# Designing a minibinder for an ANTAR domain-containing protein

The target is an ANTAR domain-containing protein from Gordonia alkaliphila, possibly just one domain of it.

Target sequence: MRGEHVTNPPSGLAAAPGTCSSAEPAEPADAMDADEVARRRATIERVKGALMFAYRLTPQQAFDLLVWRSQESNVKLYALAAAIEARISDVDLPSEARSSFDRIVHGAHEDVQRR

Starting minibinder, 71 residues: SEEAYRKAIEALKQALEMLRKNAPPPTEEDPAYYEEYAAAGGGPPYSYSRETIRNARDFLNKKIEEILAAQ

Here is the predicted structure of the unmutated complex.
Amino acid sequence: MRGEHVTNPPSGLAAAPGTCSSAEPAEPADAMDADEVARRRATIERVKGALMFAYRLTPQQAFDLLVWRSQESNVKLYALAAAIEARISDVDLPSEARSSFDRIVHGAHEDVQRR
Amino acid sequence: SEEAYRKAIEALKQALEMLRKNAPPPTEEDPAYYEEYAAAGGGPPYSYSRETIRNARDFLNKKIEEILAAQ
């Protein structure tokens, strides 16, 4: 079917991006409690939302972008998302974009009420 | 500059499509599984080949250069 990422021949080329993505078991996920996992997933979701807004992406495209950047930089996905989230507020919006977003936020209840 | 921005966004979407063609199909079972796996400290839930990443990056960089040159 598709072959590229599932066709990592063991004797051929290294199939993984740069730093060995450790063939060891995943980090001890059992050591991280469910609340922490949920918080980290929420971080990823917020960053996806920001990417969707900034780049007009679908949710899947935003996630694919995070995977791309994570793989190319050899940074784990959550760590990358957290780093992006920490700097989102540094971005200045042009006044036209701010006004448009403000109108959306203040008028959204009208769209719901019209239903 | 607004036109340049929109062209850059379109180039980004095209690069992401190049990656998507070489990724596992979107799973209807549980798209959240990949995000939960990543949140639990795993690596990226799927990977692109080095060739795929290089091609997408080179495509995007070339498009950005063309956009800037046209300004």

The target's site is largely helical, mixing hydrophobic residues (Y55, L57, F63, V67, W68) with polar and charged ones (R41, D64, Q71, E72). Every structure here is computed, and every change in binding is a model's estimate rather than a measurement. Each candidate adds binder mutations to the incumbent, the best design so far, and is compared with it.

## Candidate 1

Q: What do P44I and R57V do?

A: They are predicted to be harmful. R57, in the binder's second helix, gives up its salt bridge to target E72, and valine touches target W68 instead. Loop residue I44 reaches target Q71, but the pose shifts and binder Y46 loses its hydrogen bond to target D64. The new packing apparently cannot repay these polar losses.

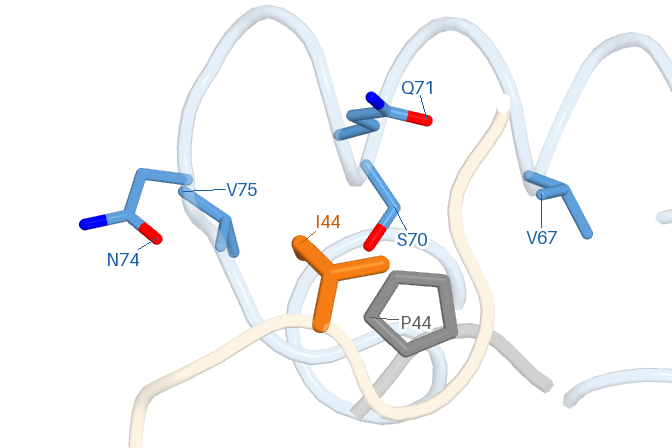
P44I near target V67, S70 and Q71, with the old side chain gray, the new one orange and target residues blue. These views use one predicted model apiece and draw its polar contacts as dashes; the text goes by what most predictions agree on, which may be fewer bonds.

## Candidate 2

Q: How do L16V and Y48R fare?

A: They are expected to hurt badly, and no reliable pose emerges. L16, in the first helix, nestles among target L57, Q61, D64, L65 and W68, while loop residue Y48 covers target V67 and W68. Shortening one and charging the other probably spoils this hydrophobic fit.

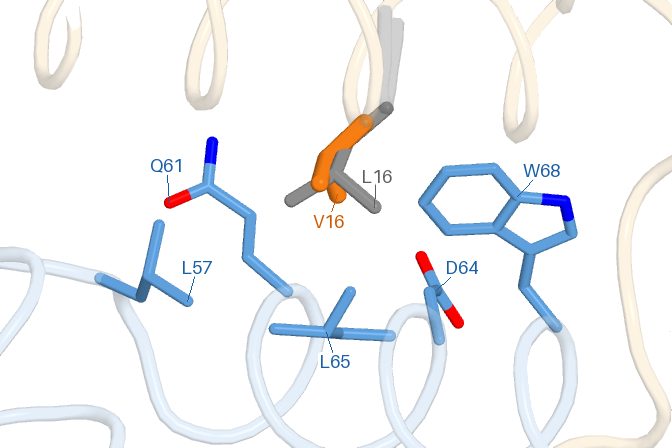
L16V with target L57, L65 and W68.

## Candidate 3

Q: What about K13D with A56T?

A: This pair is predicted to be very harmful, leaving the pose uncertain. Binder K13 lies along target R56 and L57 and hydrogen-bonds to the former's backbone. Aspartate is shorter and cannot donate that bond. Threonine may also crowd target W68, which binder A56 touches.

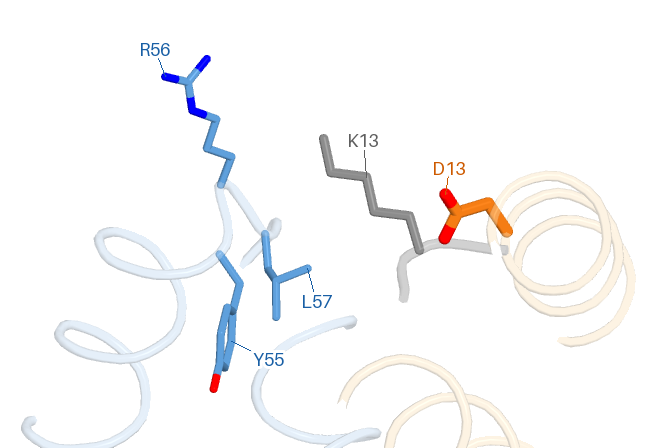
K13D overlaid on the earlier pose, beside target R56 and L57.

## Candidate 4

Q: What follows from Y46E and I53F?

A: Expect them to hurt greatly; the model finds no convincing placement. Glutamate would put a negative charge near target D64, formerly the loop tyrosine's hydrogen-bond partner. In the second helix, phenylalanine may overfill I53's space against target W68, Q71 and E72.

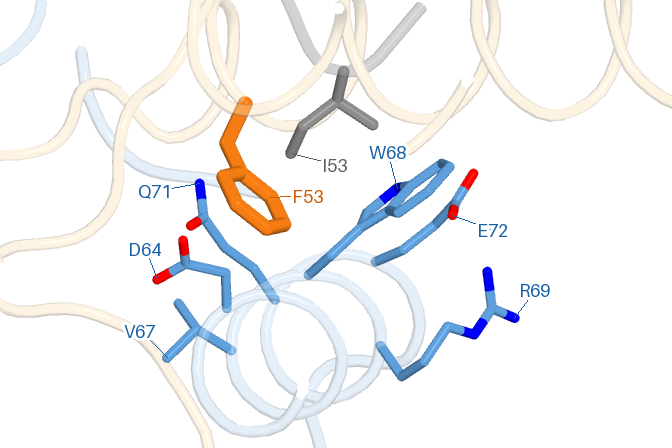
I53F overlaid on the earlier pose, near target W68, Q71 and E72.

## Candidate 5

Q: How do L16A and P26L compare with the incumbent?

A: They are predicted to be severely harmful, with no dependable pose. Loop residue P26 only grazes target Q60, so the likelier cause is alanine leaving L16's niche largely empty.

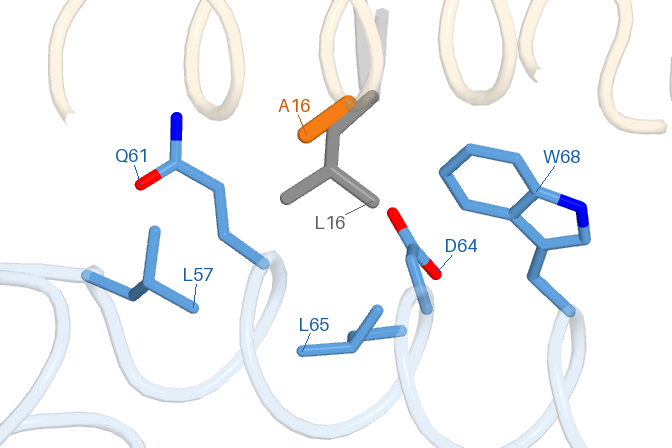
L16A overlaid on the earlier pose, among target L57, L65 and W68.

## Candidate 6

Q: What happens with R6I and Y48R?

A: The combination is expected to hurt badly, and its pose is unresolved. Isoleucine removes a positive charge from the first helix near target R56, which should ease repulsion. Suspicion therefore falls on replacing the Y48 ring, though that mutation is never tested alone.

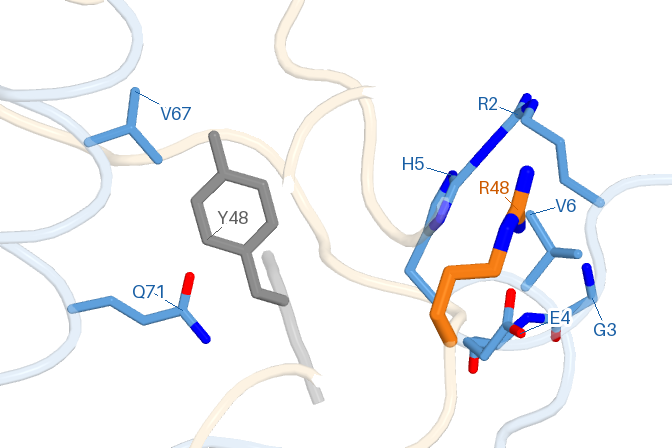
Y48R overlaid on the earlier pose, near target V67 and Q71.

## Candidate 7

Q: What do K13E and I53N bring?

A: They are predicted to be very harmful, yielding no trustworthy pose. Glutamate, like aspartate, cannot donate K13's hydrogen bond. Asparagine puts a polar group where I53 offered target W68 a hydrophobic surface.

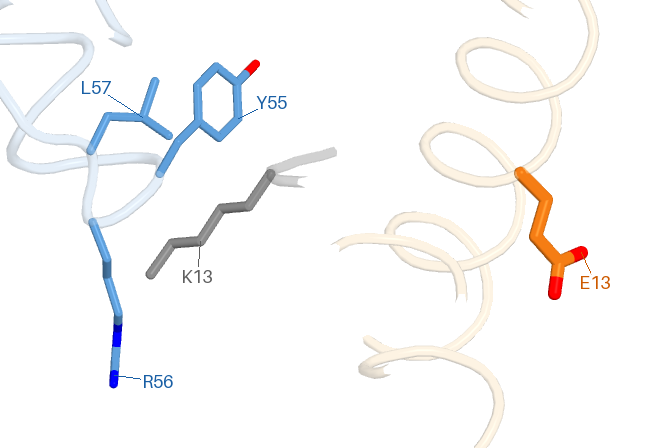
K13E overlaid on the earlier pose, beside target R56 and L57.

## Candidate 8

Q: And L12P with E35K?

A: These are expected to hurt greatly, and the binder cannot be placed reliably. Proline probably disrupts the first helix where L12 meets target Y55. Lysine would turn loop residue E35's salt bridges with target R41 and K48 into repulsion.

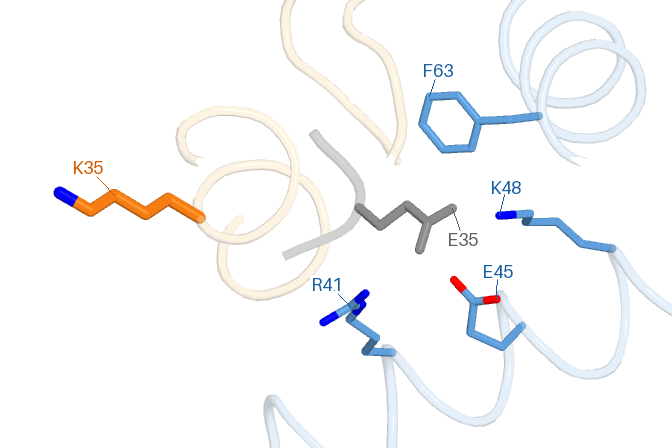
E35K overlaid on the earlier pose, near target R41, E45 and K48.

## Candidate 9

Q: What is the effect of L12F and A39M?

A: The pair is predicted to be strongly harmful. Phenylalanine keeps target Y55 and adds target L65, but binder A56 leaves target W68. In the loop, methionine loses alanine's snug fit against target R40 and R41. Larger side chains may fit poorly here, though the contacts hardly explain so large a drop.

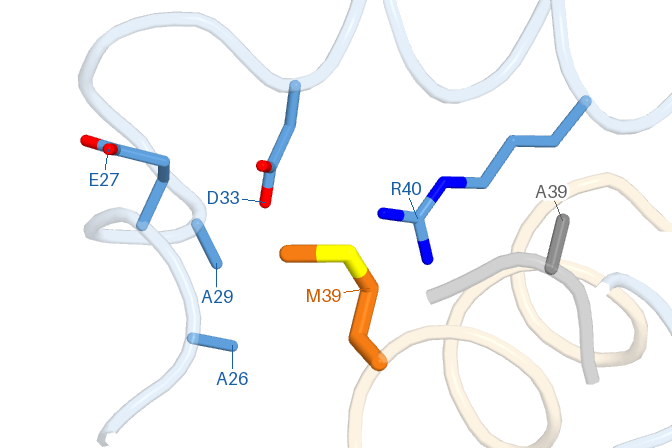
A39M near target E27 and R40, with the old binder overlaid on the new pose.

## Candidate 10

Q: How does K13D do alongside L19V?

A: It is expected to hurt badly in this pairing, with no credible pose. K13's backbone partner again loses its donor, and valine may fall short of target W68, which L19 reaches from the first helix.

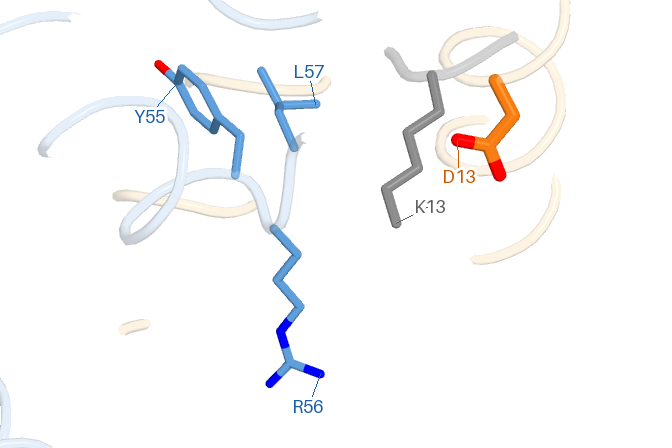
K13D overlaid on the earlier pose, with target Y55, R56 and L57.

## Candidate 11

Q: What comes of Y34I and Y46M?

A: They are predicted to be harmless, but no improvement, so the incumbent stays. Both loop positions lose target F63, and position 46 also loses target D64 and V67. The pose shifts, bringing binder Y33 onto target F63 and binder Y37 onto target I44. Neighboring rings seem able to compensate.

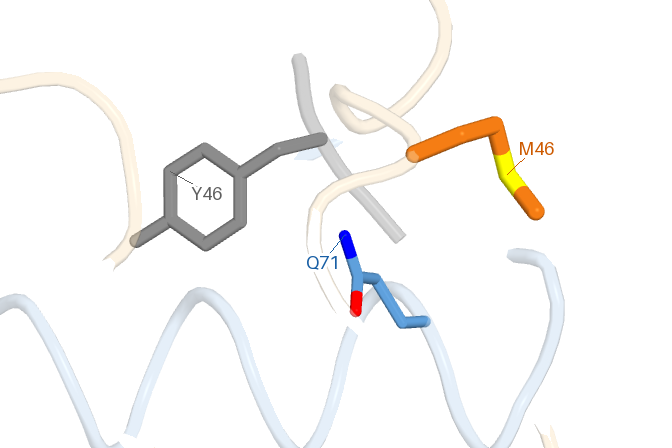
Y46M near target Q71, with the old binder overlaid on the new pose.

## Candidate 12

Q: Where do P24V and S47T lead?

A: They are predicted to be helpful, and this candidate becomes the incumbent. In the loop, T47 hydrogen-bonds to target Q71, which serine only brushed. The pose shifts, giving binder E36 a salt bridge to target R40 and contacts with target L77 and Y78. Position 24 has no steady partner before or after, but valine could influence loop shape, so credit stays with the pair.

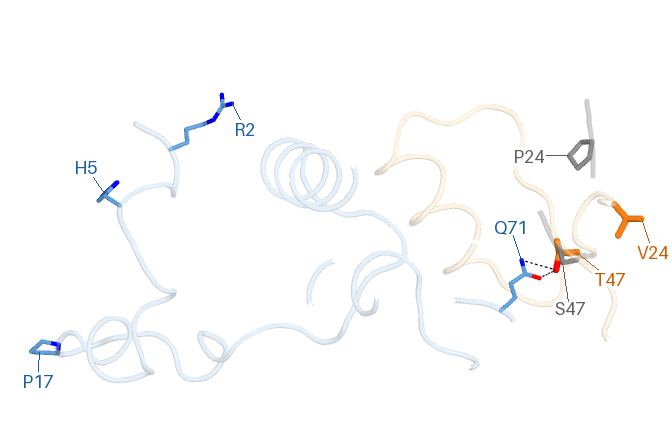
S47T and P24V, with target R2, H5, P17 and Q71.

## Candidate 13

Q: What about R6W and I9L?

A: The prediction is that they are harmless, without displacing the incumbent. Tryptophan replaces repulsion from target R56 with packing, and leucine keeps target Y55 while also reaching target R56. Binder I53 loses target W68, perhaps cancelling these first-helix gains.

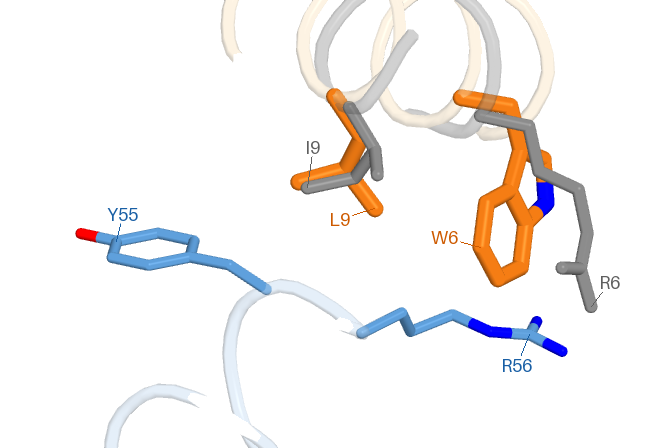
I9L and R6W beside target Y55 and R56.

## Candidate 14

Q: How do L12N and Y33S fare?

A: They are expected to hurt considerably. Asparagine abandons L12's packing on target Y55. Loop residue Y33 had packed against and hydrogen-bonded to target Q71; serine bonds to target R41 instead, in a shifted pose lacking binder E36's recent gains. Small polar groups seem poor substitutes for these larger surfaces.

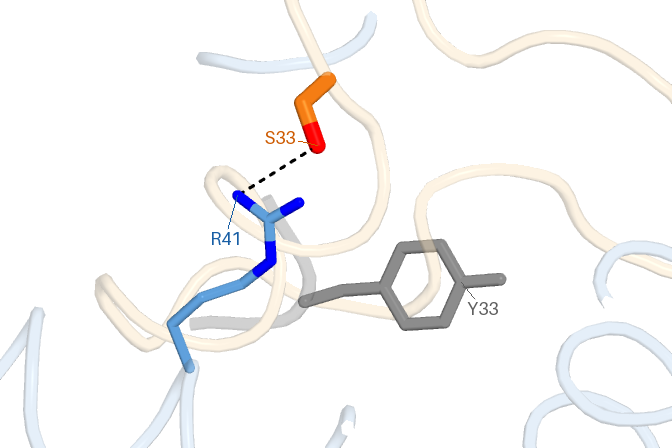
Y33S near target R41, with the old binder overlaid on the new pose.

## Candidate 15

Q: What do D30N and A40P do?

A: They are predicted to be very helpful, and both join the incumbent. N30 hydrogen-bonds to target Q71, whereas aspartate had no steady partner. P40 keeps alanine's contact with target F63, loses target I44 and may stiffen the loop. In the shifted pose, binder E36 loses its partners, but binder Y33 gains target N74 and V75. Either mutation could drive this rearrangement.

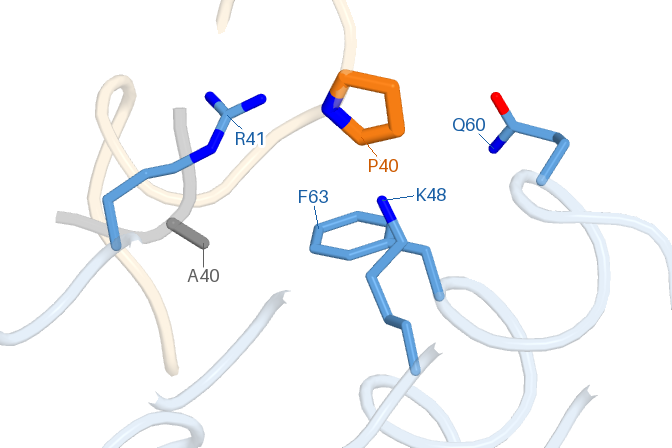
A40P near target R41, K48 and F63, with the old binder overlaid on the new pose.

## Candidate 16

Q: What follows from R20D and R57L?

A: Expect them to hurt severely, with no reliable pose. The binder's helices lose their salt bridges, R20 to target D64 and R57 to target E72, and the new aspartate probably repels target D64.

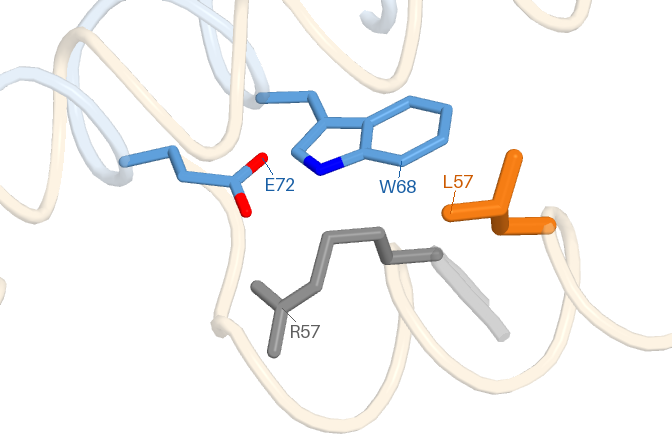
R57L overlaid on the earlier pose, near target W68 and E72.

## Candidate 17

Q: How do P40E and T47I compare?

A: They are predicted to be harmful. Glutamate loses proline's contact with target F63, and isoleucine has no hydroxyl to bond with target Q71. The pose shifts and binder Y33 also leaves target Q71, suggesting that the loop's contacts depend on one another.

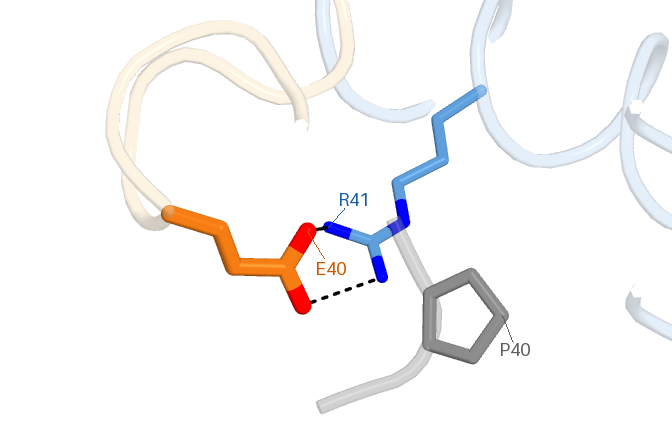
P40E near target R41, with the old binder overlaid on the new pose.

## Candidate 18

Q: What is the effect of R6L and N30M?

A: The pair is expected to hurt. Leucine removes the repulsion from target R56 but scarcely touches it. Methionine loses N30's hydrogen bond to target Q71, and binder Y33 slips off target V75. Since position 6 tolerated change in candidate 13, losing the amide is the likelier cause.

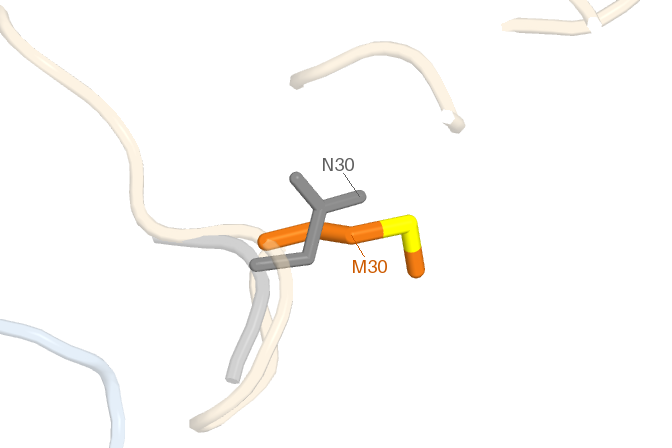
N30M, with the old binder overlaid on the new pose and no target residue close enough to draw.

## What this target wants

The best design is candidate 15, carrying P24V, D30N, A40P and S47T. It has a confidently modelled interface and is predicted to bind far better than the start.

Final sequence: SEEAYRKAIEALKQALEMLRKNAVPPTEENPAYYEEYAAPGGGPPYTYSRETIRNARDFLNKKIEEILAAQ

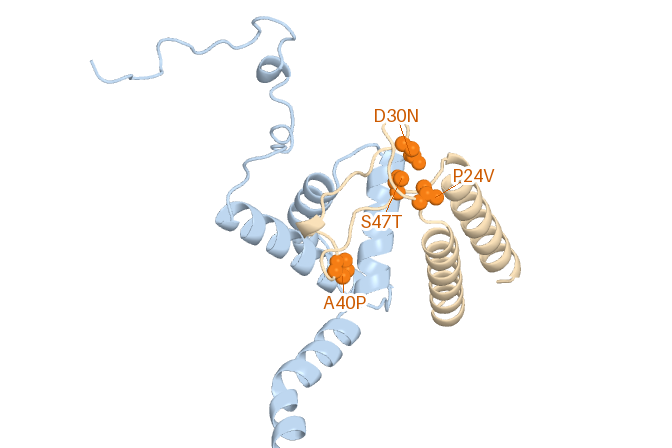
The final complex, target pale blue and binder pale orange, with side chains that differ from the start as orange spheres.

The predictions favor preserving the binder's helical face: leucines at 12, 16 and 19, small A56 and aliphatic I53, spread across target Y55, L57, L65, W68 and Q71. They also favor positive side chains around it, with K13 bonding to the backbone of target R56, and R20 and R57 pairing with target D64 and E72.

The predicted gains come from loop mutations. The favored loop offers N30 and T47 as hydrogen-bond partners for target Q71, P40 against target F63, and rings at 33 and 48 that also pack on target Q71. Binder positions 6, 9, 34 and 46 appear more forgiving, at least for some uncharged substitutions.

Because mutations come in pairs, individual roles remain inferences. Still, the predictions argue against shrinking L16, replacing L12, putting acids at 13, 20 or 46, charging position 48, and trading the polar partners of target Q71 and E72 for hydrophobic side chains.